Substitutions in a minibinder against a lytic transglycosylase

The target is a lytic transglycosylase from Pseudomonadota.

Target sequence: MSELIRYCKKWFIMKKIAIDPLSEAQALEMHVSGGSYTALVEGGDYPACFIECLLDTKMIGVGFLDVRGREYLTYQFRILSETQLFLSMATYREFDGEGDRVLSGDSYIFKENGELYIRHSHMSPHALEEAQSTFDPAGNYEAFPAFGDYSSLTKVER

Starting binder sequence: MWELLSITQRGGIVSVRLRNPDGEVVTIDVPVKRRVSRRELRRLRRDVEVLIEYLGHSPDEPFFLERLKSNIEALLAE

In silico complex, binder last:
Amino acid sequence: MSELIRYCKKWFIMKKIAIDPLSEAQALEMHVSGGSYTALVEGGDYPACFIECLLDTKMIGVGFLDVRGREYLTYQFRILSETQLFLSMATYREFDGEGDRVLSGDSYIFKENGELYIRHSHMSPHALEEAQSTFDPAGNYEAFPAFGDYSSLTKVER
Amino acid sequence: MWELLSITQRGGIVSVRLRNPDGEVVTIDVPVKRRVSRRELRRLRRDVEVLIEYLGHSPDEPFFLERLKSNIEALLAE
């Protein structure tokens, strides 16, 4: 079964709704012209994930939503060229109970030179812990996606 | 961490001032086509604080600011 993909200008985090729906043709025009659009991969009551194609700022963001529409995982890809992306950040969030309040977050910041920065943040009380390590950057490269095919960017396990 | 410093309105622009994790002040300016009432500004402040908690662990300033600005624009368009 192929996934259903819909398009919009923006995903509204606060209200968990799509802003300014786009037709497939309109989204394609943004993709080829280097504009901005969002792809929504259908799930249950909320999209399974949304892909923010911010092509004029050279970034693609992927937000993964739980059953309550809360973004528990975010990827940031830098656009290196017309053919290549680099996964530059992955952020995991823990929420406070069943509400939308973020309790903590773990961010992994990947550099192409193999440096890895890890940040653990708490919101109550407000605290930030940092660490550094290394990783093999070869696994963080992805091909620039063809319109309508975002499956390489939406892998939760990497 | 990112910290909300102020939200003000002047001359058709709503300005959201923040402190980034390095302690620097960063401002998001959102043009508005109508006057935003005091009640609306109070509601916006609460919503921005929620957004900051939602987004605020991100160390990448351009990505954080783009997502924050996008959601503020949506809040003000209501």

Every structure here is a computed model of the target and binder together, and every outcome is predicted from such models rather than measured.

What happens when the binder takes H57K in its first helix and R67M in its second?

Prediction: The variant is expected to bind worse, and the model cannot place it reliably. Binder H57 originally rests against target G105, while binder R67 lies on target F50 and forms salt bridges with E52 and E71. Methionine cannot make those bridges, a plausible cost, but either substitution could be responsible. The starting sequence remains the working design.

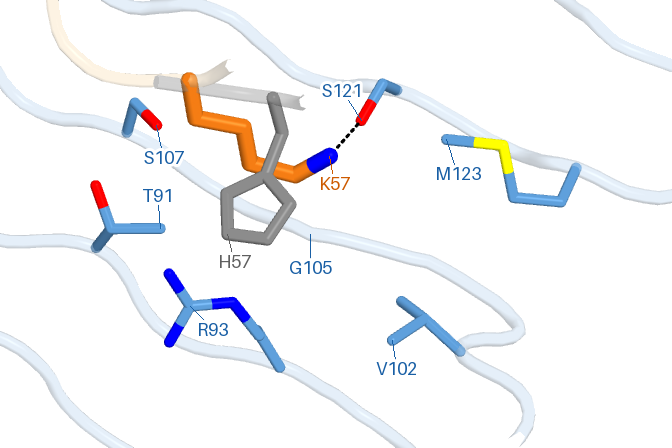
H57K near target G105, S107 and M123, with the old side chain gray, the new one orange and target residues blue. The close-ups each come from a single predicted structure, whose polar contacts are dashed; some don't hold up in repeat predictions, and the text doesn't count them.

How does the binder fare with L51K in the first helix and A74R in the second?

Prediction: This pair is expected to hurt, and no dependable binding arrangement emerges. In the working design, L51 touches target I13 and M14, and A74 touches target F12. Both substitutions bring a charge to a nonpolar contact, though their separate effects are unclear. Neither is kept.

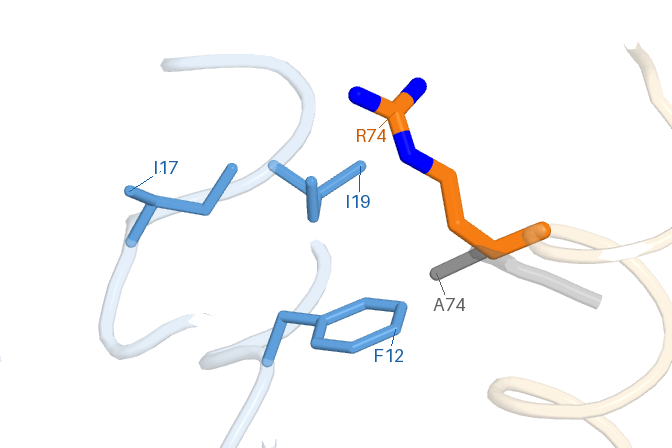
A74R beside target F12, I17 and I19.

What does S70G do in the binder's second helix?

Prediction: Binding is expected to stay about the same. Serine only grazes target K10, as does glycine, so the hydroxyl seems to contribute little. The working design keeps S70.

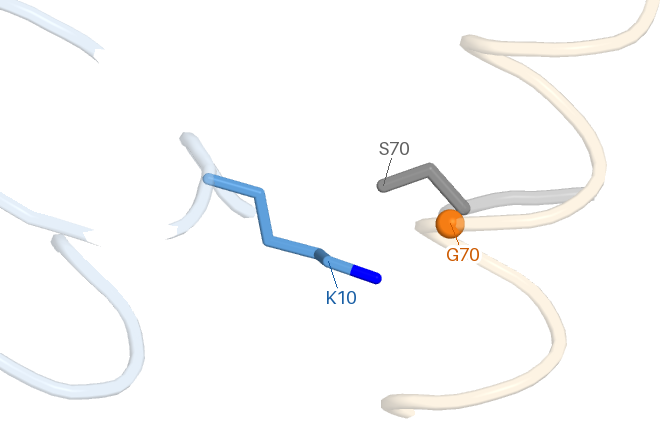
S70G beside target K10.

What about M1N, at the start of the binder chain?

Prediction: No real change is expected. Methionine brushes target H126 and L128, and asparagine brushes R119 and L128. Such glancing contacts probably matter little, and M1 stays.

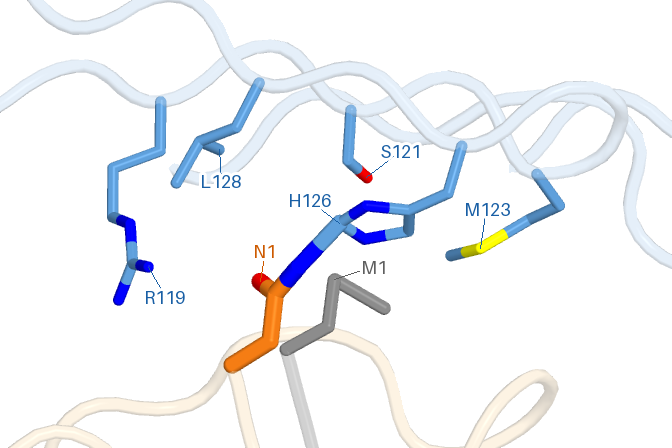
M1N near target R119, H126 and L128.

What follows from F63H in the binder's second helix?

Prediction: The variant is predicted to bind about as well. Phenylalanine lies across target M59, G61, T74, Q76 and M89. Histidine retains M59 and Q76 and adds a hydrogen bond to Q76, while binder L55 settles against target I13. These gains may offset the lost packing. F63 is retained.

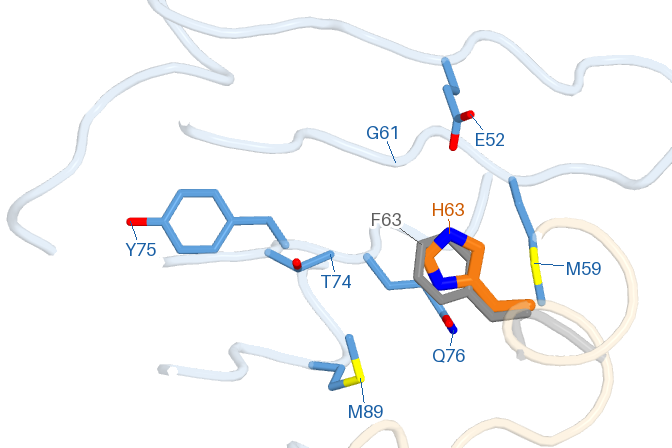
F63H among target M59, G61, T74, Q76 and M89.

And how does F63M compare at the same position?

Prediction: This is expected to make little difference. Of phenylalanine's target partners, methionine keeps only Q76, and binder S58 loses touch with target M89. The contacts do not explain why so much can be given up, but an aromatic ring appears optional here. The working design is unchanged.

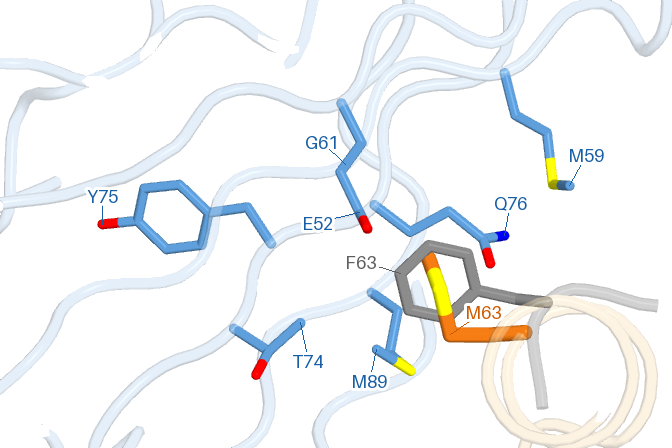
F63M among target M59, T74, Q76 and M89.

What if the binder carries D47Y in the first helix and E73F in the second?

Prediction: Weaker binding is predicted. Tyrosine keeps aspartate's contact with target M14 and also reaches F12, but phenylalanine gives up E73's salt bridge to target K10 and finds no stable partner. Binder E66 pairs with K10 instead, and binder Y54 and A74 gain target M14 and I19, respectively. The added contacts evidently do not compensate, and the cost cannot be assigned to one substitution. Both are dropped.

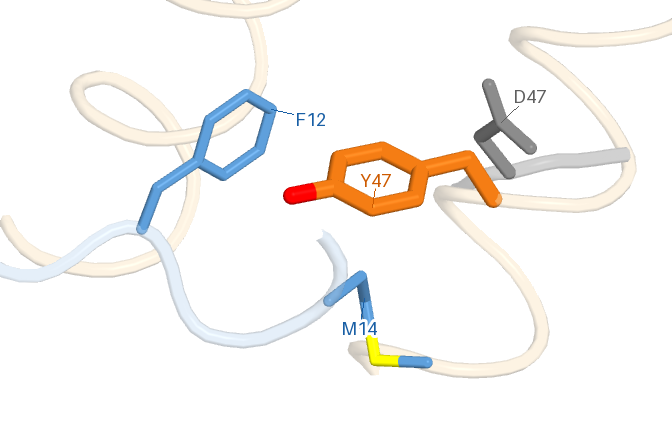
D47Y beside target F12 and M14.

What is the effect of Y54K with L55A, neighbors in the binder's first helix?

Prediction: The two are expected to hurt, leaving the binder's placement uncertain. Y54 normally sits against target I13, E71 and F95, with hydrogen bonds to the E71 backbone and, through its own backbone, to R93. L55 only skims target I13. Losing the ring is the likelier cause, although the pair does not isolate it. Neither is carried forward.

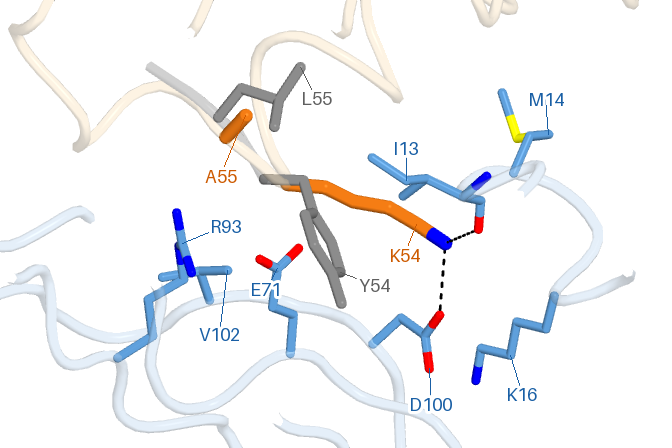
Y54K and L55A near target I13, M14, E71 and R93.

What does the binder's L51K do by itself?

Prediction: The variant is predicted to bind far worse, with no trustworthy model of the complex. Leucine's nonpolar contact with target I13 and M14 is probably a poor place for a charge that prefers water. L51K could therefore account for the earlier loss with A74R, whose own effect remains unknown. L51 stays.

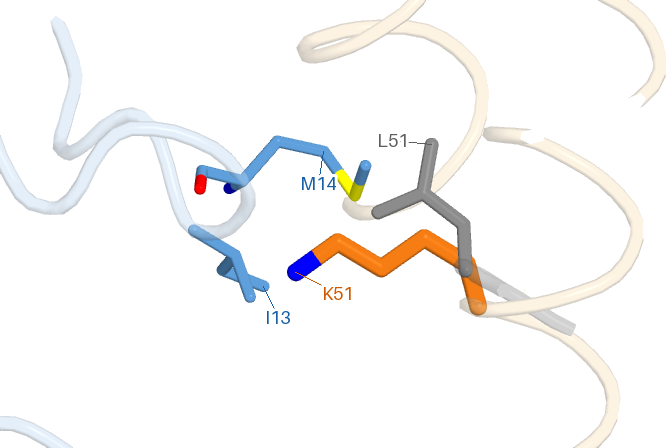
L51K, laid onto the working design's pose, beside target I13 and M14.

How does L75V play out near the end of the binder's second helix?

Prediction: Its expected effect is about neutral. Leucine touches target F12 and M14, whereas the shorter valine reaches only F12. Binder L55 meanwhile gains target I13. A smaller nonpolar side chain seems sufficient, but the working design keeps L75.

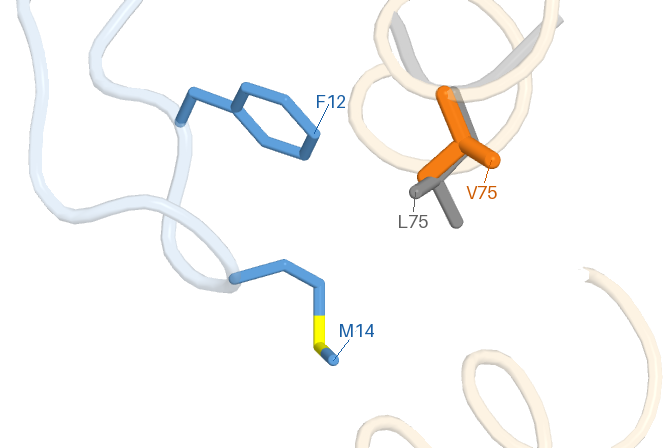
L75V beside target F12 and M14.

What comes of E66M in the binder's second helix?

Prediction: This substitution is expected to help. Glutamate hardly meets target L54, whereas methionine packs against it, and binder R67 gains contact with target I13. A flexible nonpolar chain probably suits that leucine better than a carboxylate does. E66M enters the working design.

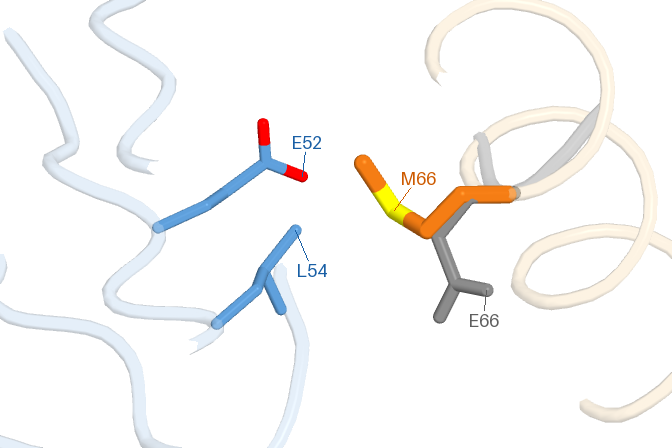
E66M near target E52 and L54.

With M66 in place, what does H57I do in the binder's first helix?

Prediction: The variant is predicted to bind better. In the working design, histidine contacts target V102, S104, G105, S121 and M123 and hydrogen-bonds to S121. Isoleucine gives up S104 and S121, adds T91 and preserves the backbone hydrogen bond to target S107. Binder Y54 gains a hydrogen bond to target E71, and contact with target M89 shifts from binder S58 and F63 to D60. Nonpolar packing appears to be worth more here than histidine's polar bond. H57I is kept.

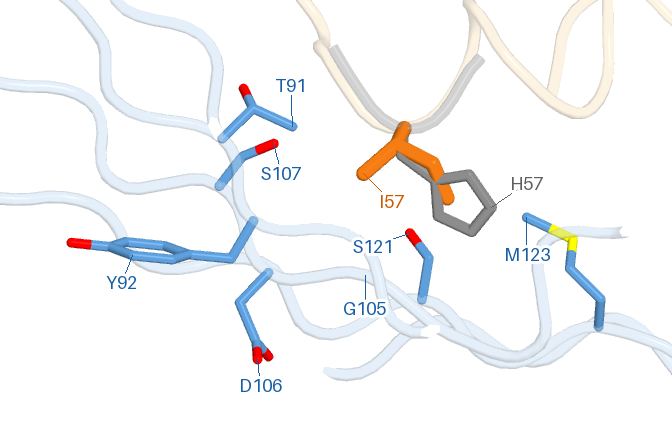
H57I among target T91, G105, S107, S121 and M123.

What happens with S58K, in the loop between the binder's helices, and E78R, at its tail?

Prediction: Much weaker binding is predicted. Lysine reaches target M89, which serine only brushes, but arginine loses E78's salt bridge to target K15 and makes no lasting contact. Binder Y54 also loses a hydrogen bond to target E71 and its packing with R93. Reversing the charge near K15 is a plausible cause, though the lysine may share the blame. Both are discarded.

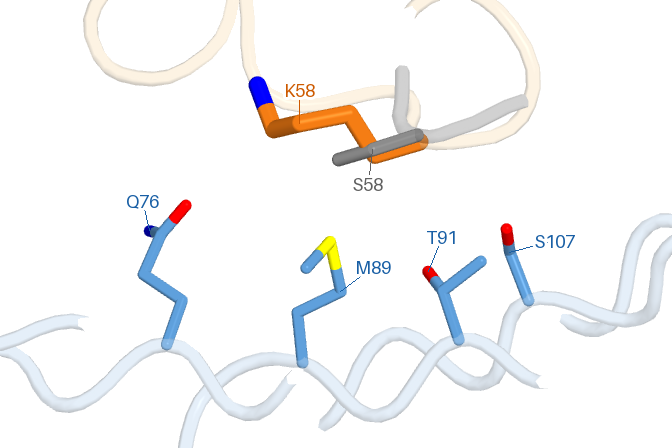
S58K near target Q76, M89, T91 and S107.

How about D60V in the binder's loop together with R67H in its second helix?

Prediction: This combination is expected to hurt greatly. Valine trades aspartate's hydrogen bond with target Q76 for contact with I109. Histidine makes only faint contact with target E52 and M59, losing arginine's salt bridges to E52 and E71 and its packing with I13 and F50. Both variants lacking R67 are predicted to bind worse, which suggests its reach and charge matter, but each carries another substitution. D60 and R67 stay.

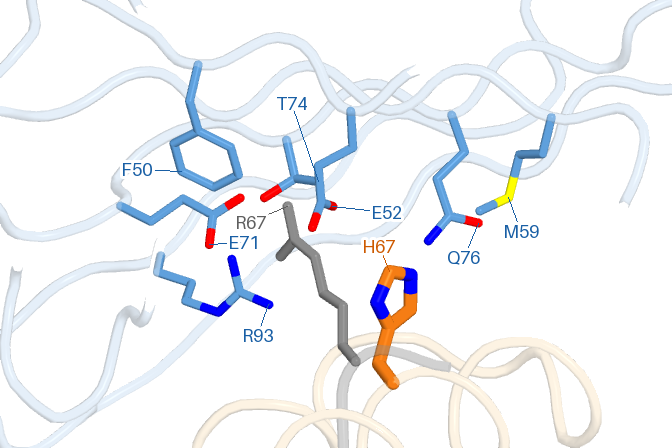
R67H near target F50, E52, M59 and E71.

What does S58N do in the binder's loop?

Prediction: Binding is expected to be much the same. Asparagine firms up serine's faint contact with target M89, and binder N71 gains target I13. Touching M89 is apparently not enough for a gain, and the substitution is not adopted.

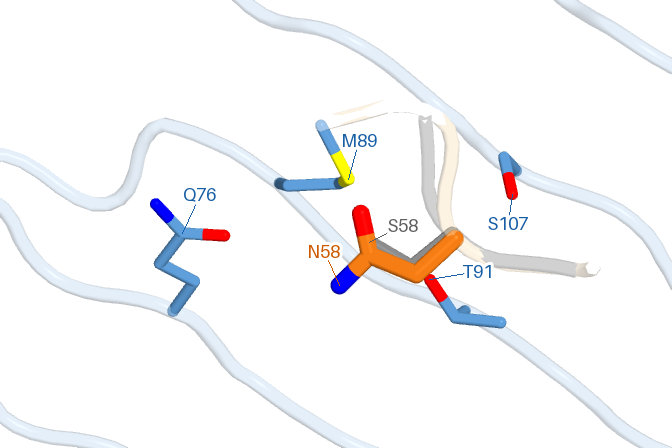
S58N near target M89, T91 and S107.

What is the result of L75M in the binder's second helix?

Prediction: It is expected neither to help nor to hurt. Like valine, methionine holds target F12 and lets go of M14, while binder N71 picks up target I13. The M14 contact seems dispensable at this position. L75 remains.

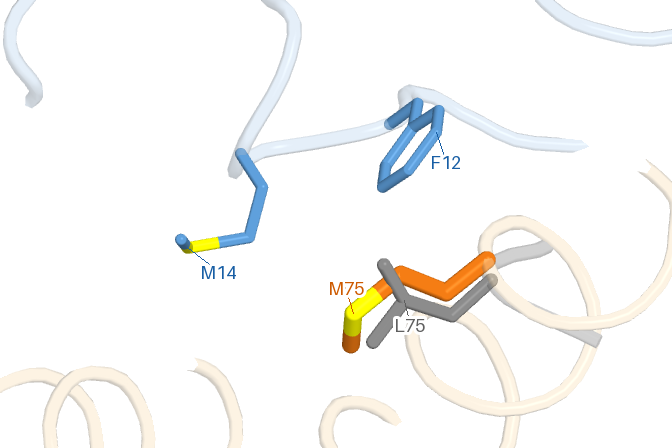
L75M beside target F12 and M14.

How does I57L compare in the binder's first helix?

Prediction: The variant is predicted to bind about equally well. Leucine keeps target G105, M123 and the backbone hydrogen bond to S107, exchanging T91 and V102 for R93. Nonpolar bulk seems to count for more than the exact branching. The working design keeps I57.

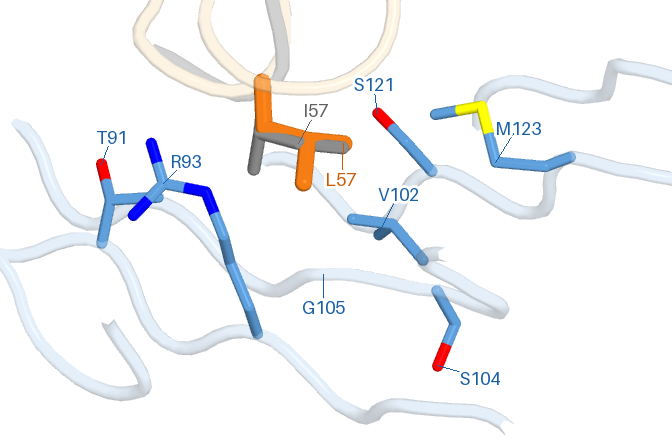
I57L among target T91, R93, V102, G105 and M123.

What do Y54F in the binder's first helix and S58T in its loop do together?

Prediction: The pair is expected to help. Phenylalanine loses tyrosine's hydrogen bonds to target E71 but keeps I13, R93 and F95, adds packing with E71 and V102, and retains the backbone hydrogen bond to R93. Threonine sits against target M89, which serine only grazes. Contact with M89 also passes from binder P59 and D60 to F63. The ring may matter more than its hydroxyl, but neither substitution can be credited alone. Both are kept.

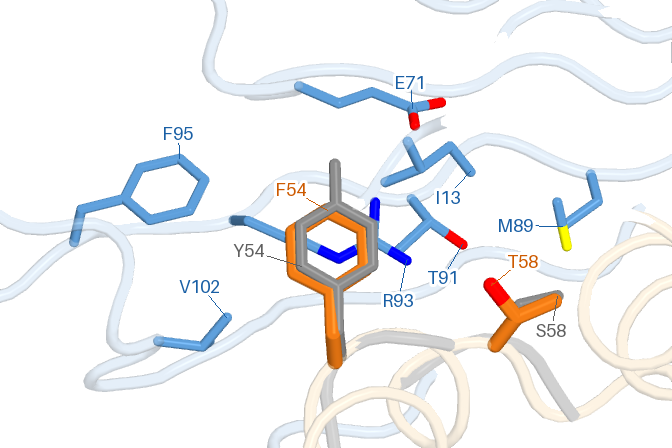
Y54F and S58T among target I13, E71, M89, R93, F95 and V102.

The best design overall carries Y54F, H57I, S58T and E66M. It is predicted to bind far better than the starting binder, and its interface is modeled with confidence.

Final binder sequence: MWELLSITQRGGIVSVRLRNPDGEVVTIDVPVKRRVSRRELRRLRRDVEVLIEFLGITPDEPFFLMRLKSNIEALLAE

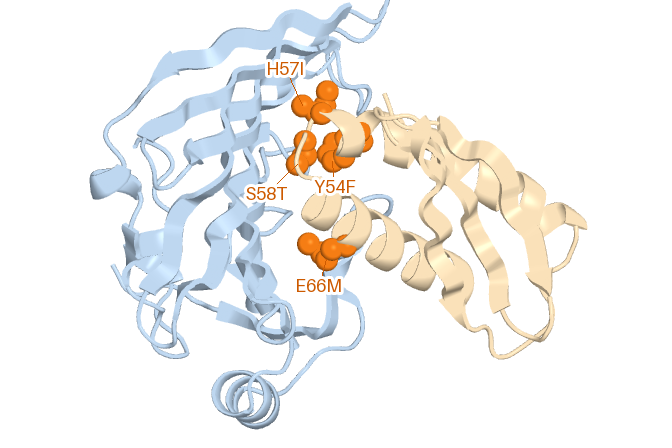
The whole final complex, with the target pale blue, the binder pale orange and the side chains that differ from the start shown as orange spheres.

What, then, does this target want from a binder?

The predictions favor nonpolar side chains at the core of the interface: leucine at binder position 51 against target M14, an aromatic ring at 54 among target I13, R93 and F95, isoleucine or leucine at 57 against target G105 and M123, and methionine at 66 against target L54. Threonine at binder position 58, beside target M89, is favored in combination with F54.

Around that core, the predictions favor keeping the polar partners: binder R67 with target E52 and E71, binder D60 with target Q76 and R78, and binder E73 and E78 with target K10 and K15, respectively. This support comes from paired substitutions, so their individual worth is uncertain. Binder positions 1, 63, 70 and 75 tolerate the alternatives tried.

The clearest thing to avoid is lysine at binder position 51. Every other variant that introduces lysine or arginine is also predicted to bind worse, though always with a second substitution present. Extra contacts alone do not ensure a predicted gain, especially when an existing salt bridge is given up.